The starting design is a nanobody of 121 residues, modelled against a mostly helical face of an acyl carrier protein from Actinomycetes. All structures and binding effects described here are predictions, not measurements, and may be mistaken.

Target sequence: MTADRVRALISAMAPDRGAPVEDGRRLIEDLGFDSLRLMELTVVLERAFDLPRYRPEELIGVRRVGDVVELIAGSLRAKGEPSEVRS

Starting nanobody: QWQLVESGGGLVQAGGSLRLSCTASGFTFSGFITAWYRQTAGNEREWVAFITSSGFMIYAKSVKGRFTISRDNAKNTVYLQMNSLKPEDTAVYYCATIGLDDEILSYDIYWGQGTPVTVSS

In silico complex, binder last:
């Protein structure tokens, strides 16, 4: 569900619409993203999932669709941690 | 220096419609994400809608299906068409643009002055 929503957003925003959006696809080389389109994707993901703004170092290793899926899933788990923590 | 100027706000009955406009001077929208945010007294600004440089649009859940963002590059203007307005939509509406800053993988948000919208029941 999260993964499907992330893939759908990537598919909607990818400059290269001919390539299938699968976890192994590279954002730049396979889907045609450049730095502007990656920034736009980041902003859209933050808003779509109600996430705090990502720091640049959190994004450096994100190269493939699957990396984005894991980034968002990890962030959603972290967002839920305060409800599990004894304050 | 560049500016964003919003217009089109006002008083409208619940169920009515308004169209907000945001015109840029000193730069062009075509290379930027443009967004609408809104703010009620005592609260943080909340995003309403985004349109990307390629025309991809995303909406907050509270407005999806009722509001439409659009851009006219020839007029250097972004619009927010607001239909089926509710008293809960009462706020000051801000145009914003989002662009890359000097840091890698980072961005800044640049704000207009705001246009007030009041929806009476």
């Amino acid at each position: 569900m999260t993964a499907d929503r992330v893939r759908a957003l990537i598919s909607a925003m990818a400059p290269d619409r001919g390539a299938p959006v699968e976890d192994g696809r590279r954002l730049i080389e396979d889907l045609g993203f450049d730095s502007l389109r990656l920034m736009e994707l980041t902003v859209v993901l933050e808003r779509a999932f109600d996430l705090p703004r990502y720091r640049p170092e959190e994004l450096i290793g994100v190269r493939r669709v699957g990396d984005v899926v894991e980034l968002i899933a990890g962030s959603l788990r972290a967002k839920g941690e305060p409800s599990e923590v004894r304050s | 220096q560049w500016q964003l100027v919003e217009s089109g706000g006002g008083l409208v009955q619940a169920g009515g419609s308004l169209r907000l406009s945001c015109t840029a001077s000193g730069f062009t929208f075509s290379g930027f994400i443009t967004a609408w945010y809104r703010q009620t007294a005592g609260n943080e600004r909340e995003w309403v809608a985004f349109i990307t440089s390629s025309g991809f649009m995303i909406y907050a859940k509270s407005v999806k299906g009722r509001f439409t963002i659009s851009r006219d590059n020839a007029k250097n203007t972004v619009y927010l068409q607001m239909n089926s307005l509710k008293p809960e939509d009462t706020a000051v509406y801000y145009c914003a643009t989002i662009g890359l800053d000097d840091e890698i993988l980072s961005y800044d948000i640049y704000w207009g002055q705001g246009t007030p919208v009041t929806v009476s029941s």

Residues are numbered sequentially along each chain, not by an antibody scheme. The nanobody's CDR2 covers target L9, A12, M13 and the stretch from R37 to A48, flanked by I33 of CDR1 and framework W47. CDR3 lies over target M39 and V43 and reaches R53 in a loop. Every edit is to the nanobody.

## Step 1

T52→Q/S53→Q/G99→I alters CDR2, where T52 rests on target E40 and S53 hydrogen-bonds to target R37 and E40, and CDR3, where G99 grazes target M39. Predicted binding is greatly reduced, and the starting design stays. No reliable pose emerges, though the larger side chains may crowd the interface.

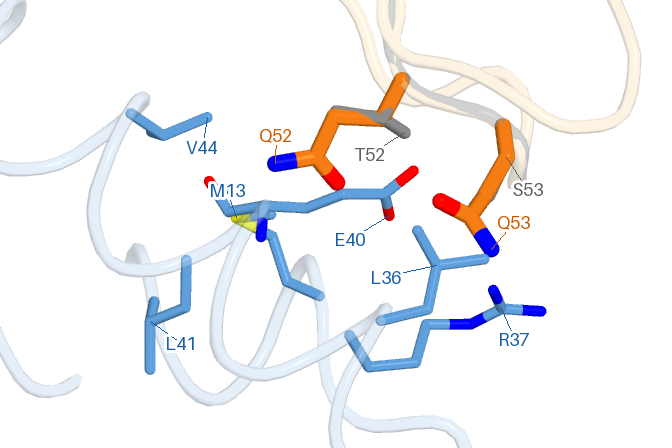
T52→Q/S53→Q overlaid on the earlier pose near target R37 and E40, with old side chains gray, new ones orange and target residues blue. Throughout, dashed lines are the polar contacts of just the one model drawn; only those that persist from model to model count as bonds in the text.

## Step 2

F50→Y/D102→L changes a CDR2 ring lying against target V43 and R47 and a CDR3 aspartate without a steady partner. Predicted binding is improved, and both edits are kept. Y50 retains the ring's contacts, while L102 now meets target S35, L36 and M39. This added nonpolar packing is a plausible cause, although neither edit is tested alone.

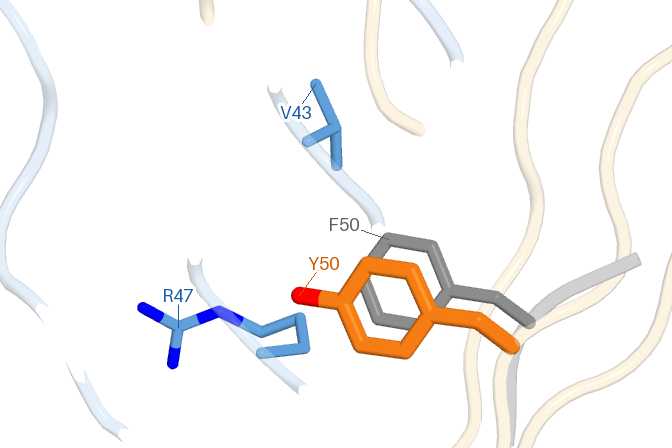
F50→Y beside target V43 and R47.

## Step 3

S106→F/Y107→N falls in CDR3. S106 skims target M39, while Y107 rests on target V43 and R53 and hydrogen-bonds to E46 and, through the backbone, R53. The variant scores far below the best design so far and is dropped. Its placement is uncertain, but asparagine is probably too short to replace tyrosine's contacts.

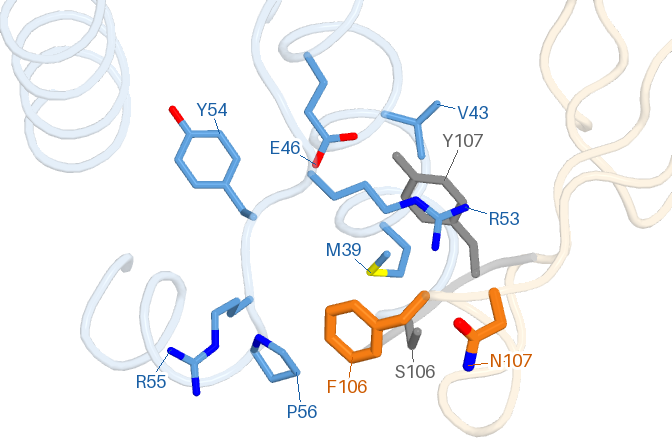
S106→F/Y107→N overlaid on the earlier pose near target M39, E46 and R53.

## Step 4

S54→E/I58→P/L100→V/Y107→N combines that tyrosine replacement with edits at S54, close to target R37 and E40, I58, on target A48, and L100, on target M39. The set is predicted to be severely damaging and is discarded. No dependable pose results. Losing the tyrosine, adding an acid near target E40 and constraining CDR2 with proline could each contribute.

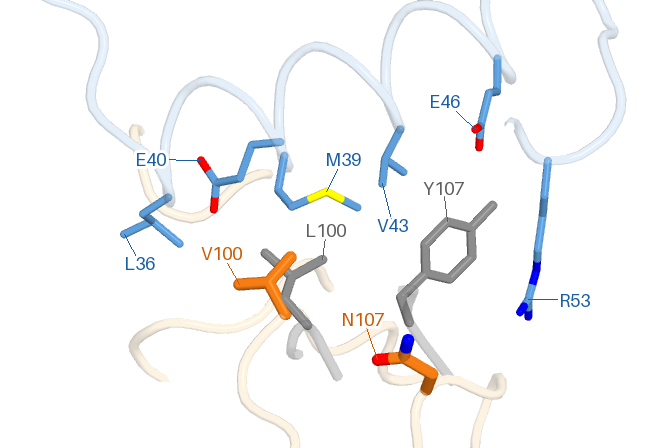
L100→V/Y107→N overlaid on the earlier pose near target M39, V43 and E46.

## Step 5

In Y50→F/M57→P/D108→T/I109→Y, only Y50 starts with substantial contacts, to target V43 and R47; I109 brushes target R53. Predicted binding is reduced, and the edits are not kept. Binder F50 and I58 gain target V44, but binder F56 loses target L9 and M13, and binder T52 loses target E40. Proline may distort CDR2 next to F56.

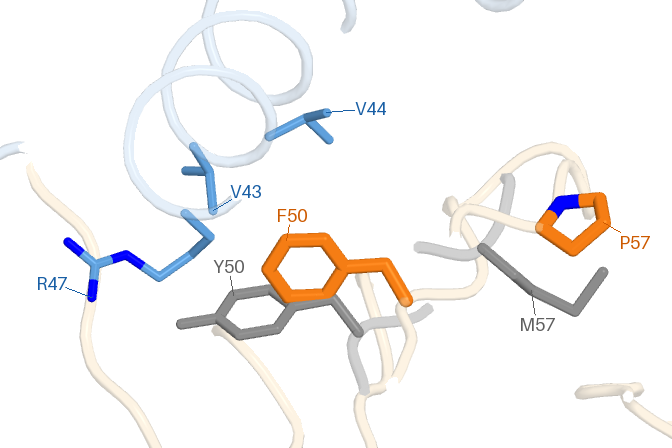
Y50→F/M57→P with target V43, V44 and R47.

## Step 6

T52→V/S53→Y/F56→V/Y107→D replaces two partners of target E40, the ring covering target L9, A12, M13 and V44, and the tyrosine bonded to target E46. This is predicted to destabilize the complex greatly and is set aside. The variant cannot be placed reliably. Removing two rings probably costs packing, and aspartate may repel target E46.

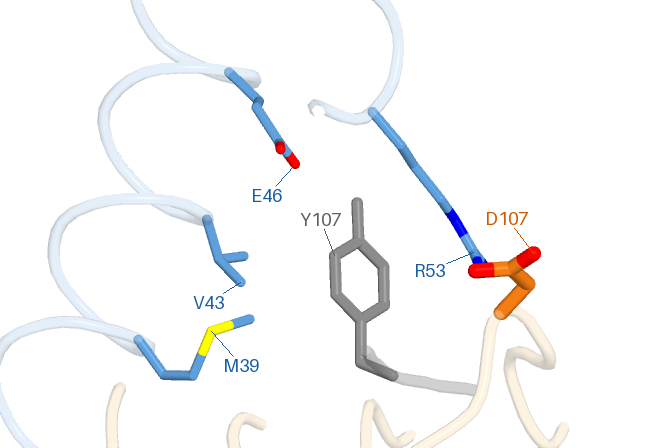
Y107→D overlaid on the earlier pose near target V43, E46 and R53.

## Step 7

T52→R/L102→Y enlarges the threonine against target E40 and the leucine against target S35, L36 and M39. The pair scores far below the best design so far and is dropped. No clear pose is found. Although arginine could pair with a glutamate, either new side chain may be too bulky here.

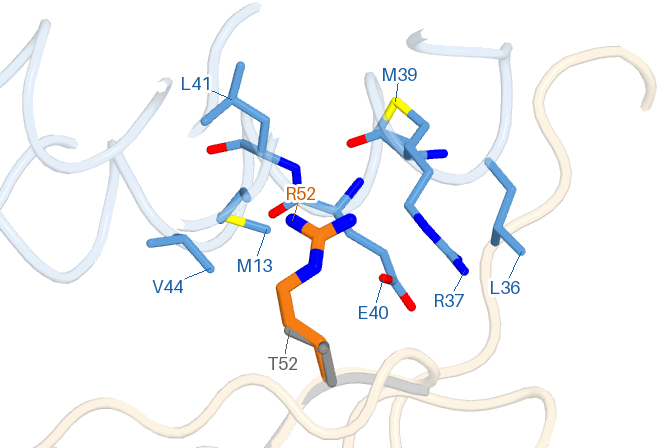
T52→R overlaid on the earlier pose near target M13, R37 and E40.

## Step 8

L100→F changes a CDR3 leucine that touches target M39. It is predicted to improve binding and is carried forward. F100 spans target L36, M39, E40 and V43, although binder T52 loses its packing against E40. The gain belongs to this single edit, probably because the broad ring covers more of the helix surface.

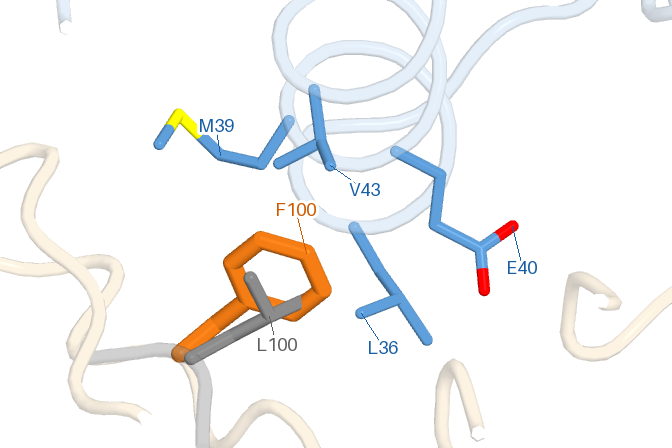
L100→F with target L36, M39, E40 and V43.

## Step 9

F32→H/I33→M/I104→T involves I33, which lies against target E40 and V43, and two peripheral residues, F32 near target E40 and I104 near target P56. The combination is predicted to be advantageous and is kept. M33 has the same partners, H32 has no steady contact, and T104 stays peripheral. The contacts do not explain the gain.

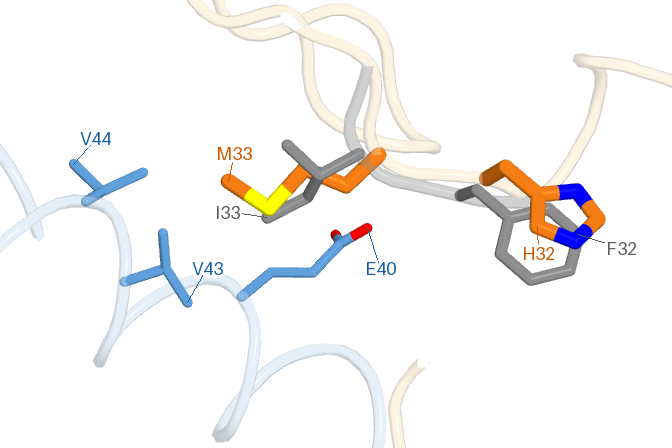
F32→H/I33→M with target E40, V43 and V44.

## Step 10

M33→L/Y107→H replaces the methionine on target E40 and V43 and the tyrosine now engaging target V43, E46, R47 and R53. Predicted binding is reduced, so neither edit stays. L33 retains only target V43, H107 retains only target R53, and binder L102 loses target L36. Both replacements probably lack the necessary reach.

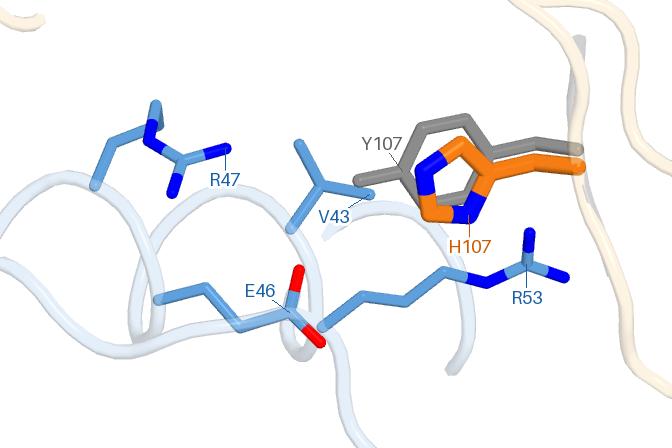
Y107→H with target V43, E46, R47 and R53.

## Step 11

Y50→F/T52→V/S106→T/I109→Y changes Y50, which rests on target V43 and hydrogen-bonds to target R47, and three residues with little or no contact. The variant scores above the best design so far and replaces it. F50 loses the hydrogen bond but adds target V44, V52 meets target M13, and T106 and Y109 touch only lightly. Binder I58 shifts from target A48 to L9 and V44, while binder F56 leaves V44. Better nonpolar packing across CDR2 may be responsible. Y50→F and I109→Y also appear in step 5, so neither guarantees a gain.

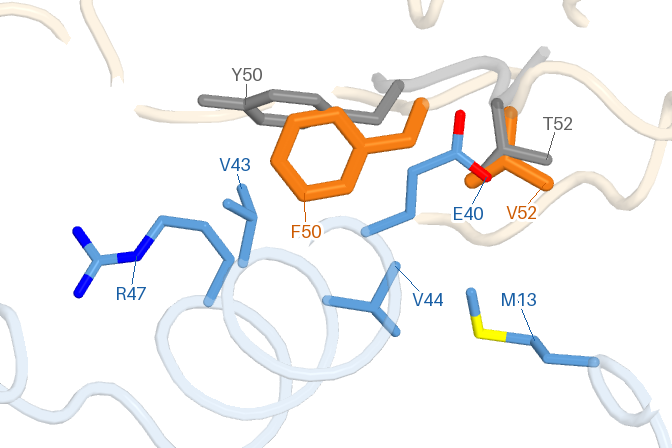
Y50→F/T52→V with target M13, V43, V44 and R47.

## Step 12

V52→E/F100→Y adds polar groups where valine meets target M13 and phenylalanine covers target L36, M39, E40 and V43. The pair is predicted to impair binding severely and is discarded. E52 forms a salt bridge with target R37 but sits near the like charge of target E40. Y100 loses target V43, and binder I58 loses target L9. Repulsion and poorer packing may outweigh the salt bridge.

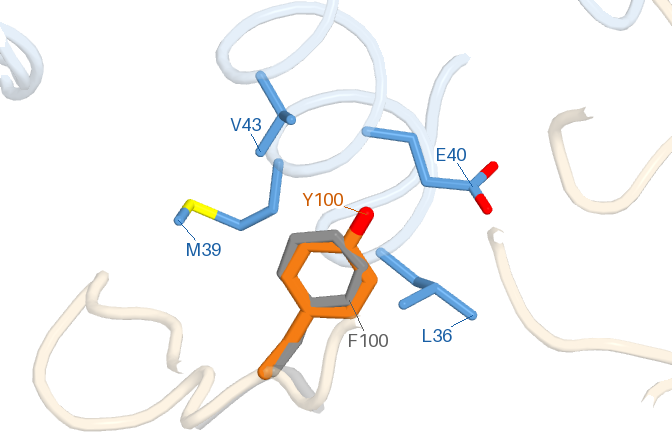
F100→Y with target L36, M39, E40 and V43.

## Step 13

M33→Y/F50→Y/I58→M/Y109→T alters M33 and F50, which share target V43, I58 on target L9 and V44, and the marginal Y109. Predicted binding is greatly reduced, and the set is dropped. There is no trustworthy pose. Since earlier designs accommodate Y50, suspicion falls on the other edits, perhaps the rigid ring at position 33.

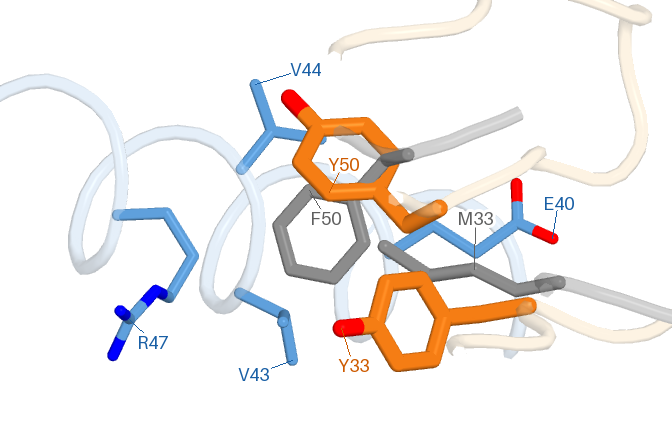
M33→Y/F50→Y with target E40, V43, V44 and R47.

## Step 14

M33→K/Y107→W exchanges the methionine on target E40 and V43 and the tyrosine on target V43, E46 and R53. The variant scores far below the best design so far and is not kept. Its pose is unresolved. Lysine may bury a charge beside target V43, while tryptophan is bulkier than tyrosine and lacks its hydroxyl.

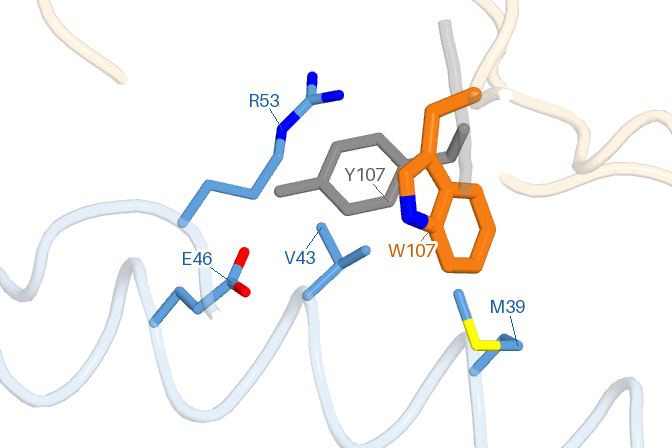
Y107→W overlaid on the earlier pose near target V43, E46 and R53.

## Step 15

F56→L/I58→M/L102→V swaps nonpolar residues: F56 and I58 together cover target L9, A12, M13 and V44, and L102 covers target S35, L36 and M39. The set is predicted to be highly damaging and is discarded. Both CDR2 positions lose target L9, M58 turning toward target R47 and A48, and V102 loses target L36. Shape appears to matter as well as hydrophobicity.

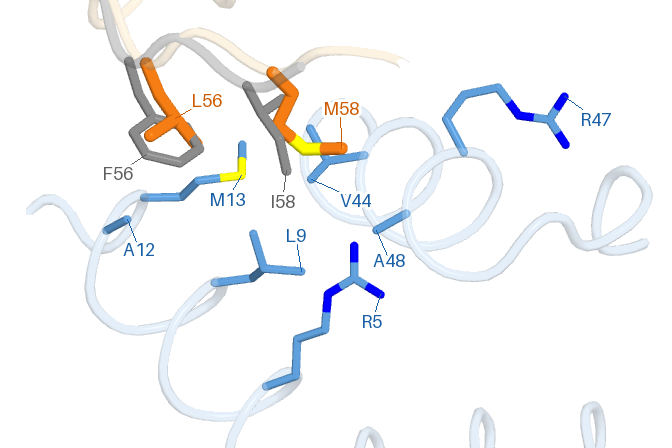
F56→L/I58→M with target L9, A12, M13, V44 and A48.

## Step 16

Y107→K/Y109→D replaces the tyrosine bonded to target E46 and R53 and another that grazes target V43. Predicted binding is sharply reduced, and the best design so far stands. K107 only brushes target R53, D109 has no steady partner, and binder F50 and I58 both lose target V44. Lysine forms no salt bridge with target E46, suggesting that charge cannot substitute for the ring and hydroxyl.

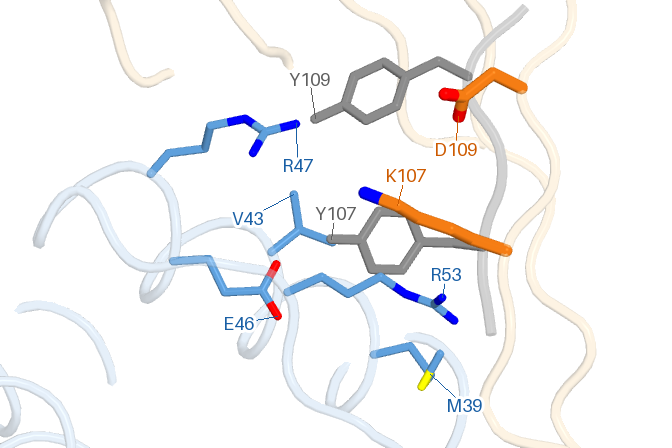
Y107→K/Y109→D with target V43, E46 and R53.

## The resulting design

The overall best design comes from step 11, builds on steps 2, 8 and 9, and scores far above the start, with a confidently predicted interface. Its net edits are F32→H/I33→M/T52→V/L100→F/D102→L/I104→T/S106→T/I109→Y.

Final nanobody: QWQLVESGGGLVQAGGSLRLSCTASGFTFSGHMTAWYRQTAGNEREWVAFIVSSGFMIYAKSVKGRFTISRDNAKNTVYLQMNSLKPEDTAVYYCATIGFDLETLTYDYYWGQGTPVTVSS

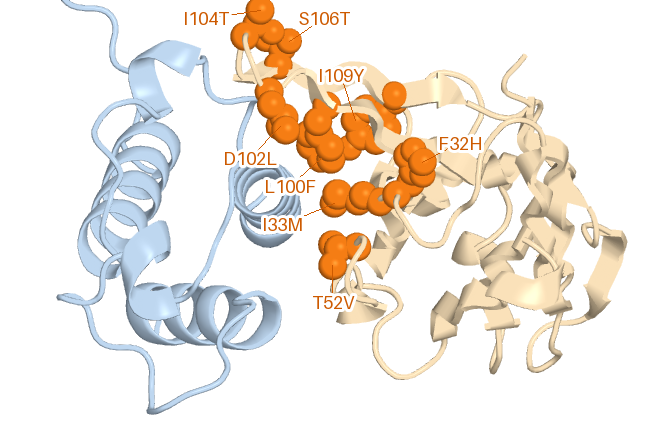
The final complex, with the target pale blue, the nanobody pale orange and side chains that differ from the start as orange spheres.

The predictions favor a closely fitted nonpolar surface with a few hydrogen bonds. In CDR3, that means phenylalanine at 100, the only individually isolated gain, and leucine at 102, both over target L36 and M39, with binder L105 on target M39 and P56. Tyrosine is favored at 107, bonded to target E46 and R53: every variant replacing it scores lower, though each carries other edits too.

Elsewhere, binder V52, F56 and I58 cover the patch around target L9 and M13, and binder M33, W47 and F50 follow the target helix from E40 to R47, while the small binder S53 hydrogen-bonds to target E40. With the caution that these edits come in groups, the predictions disfavor long polar or charged side chains at binder position 52, bulk at 53, proline in CDR2, and smaller side chains at 56 and 102.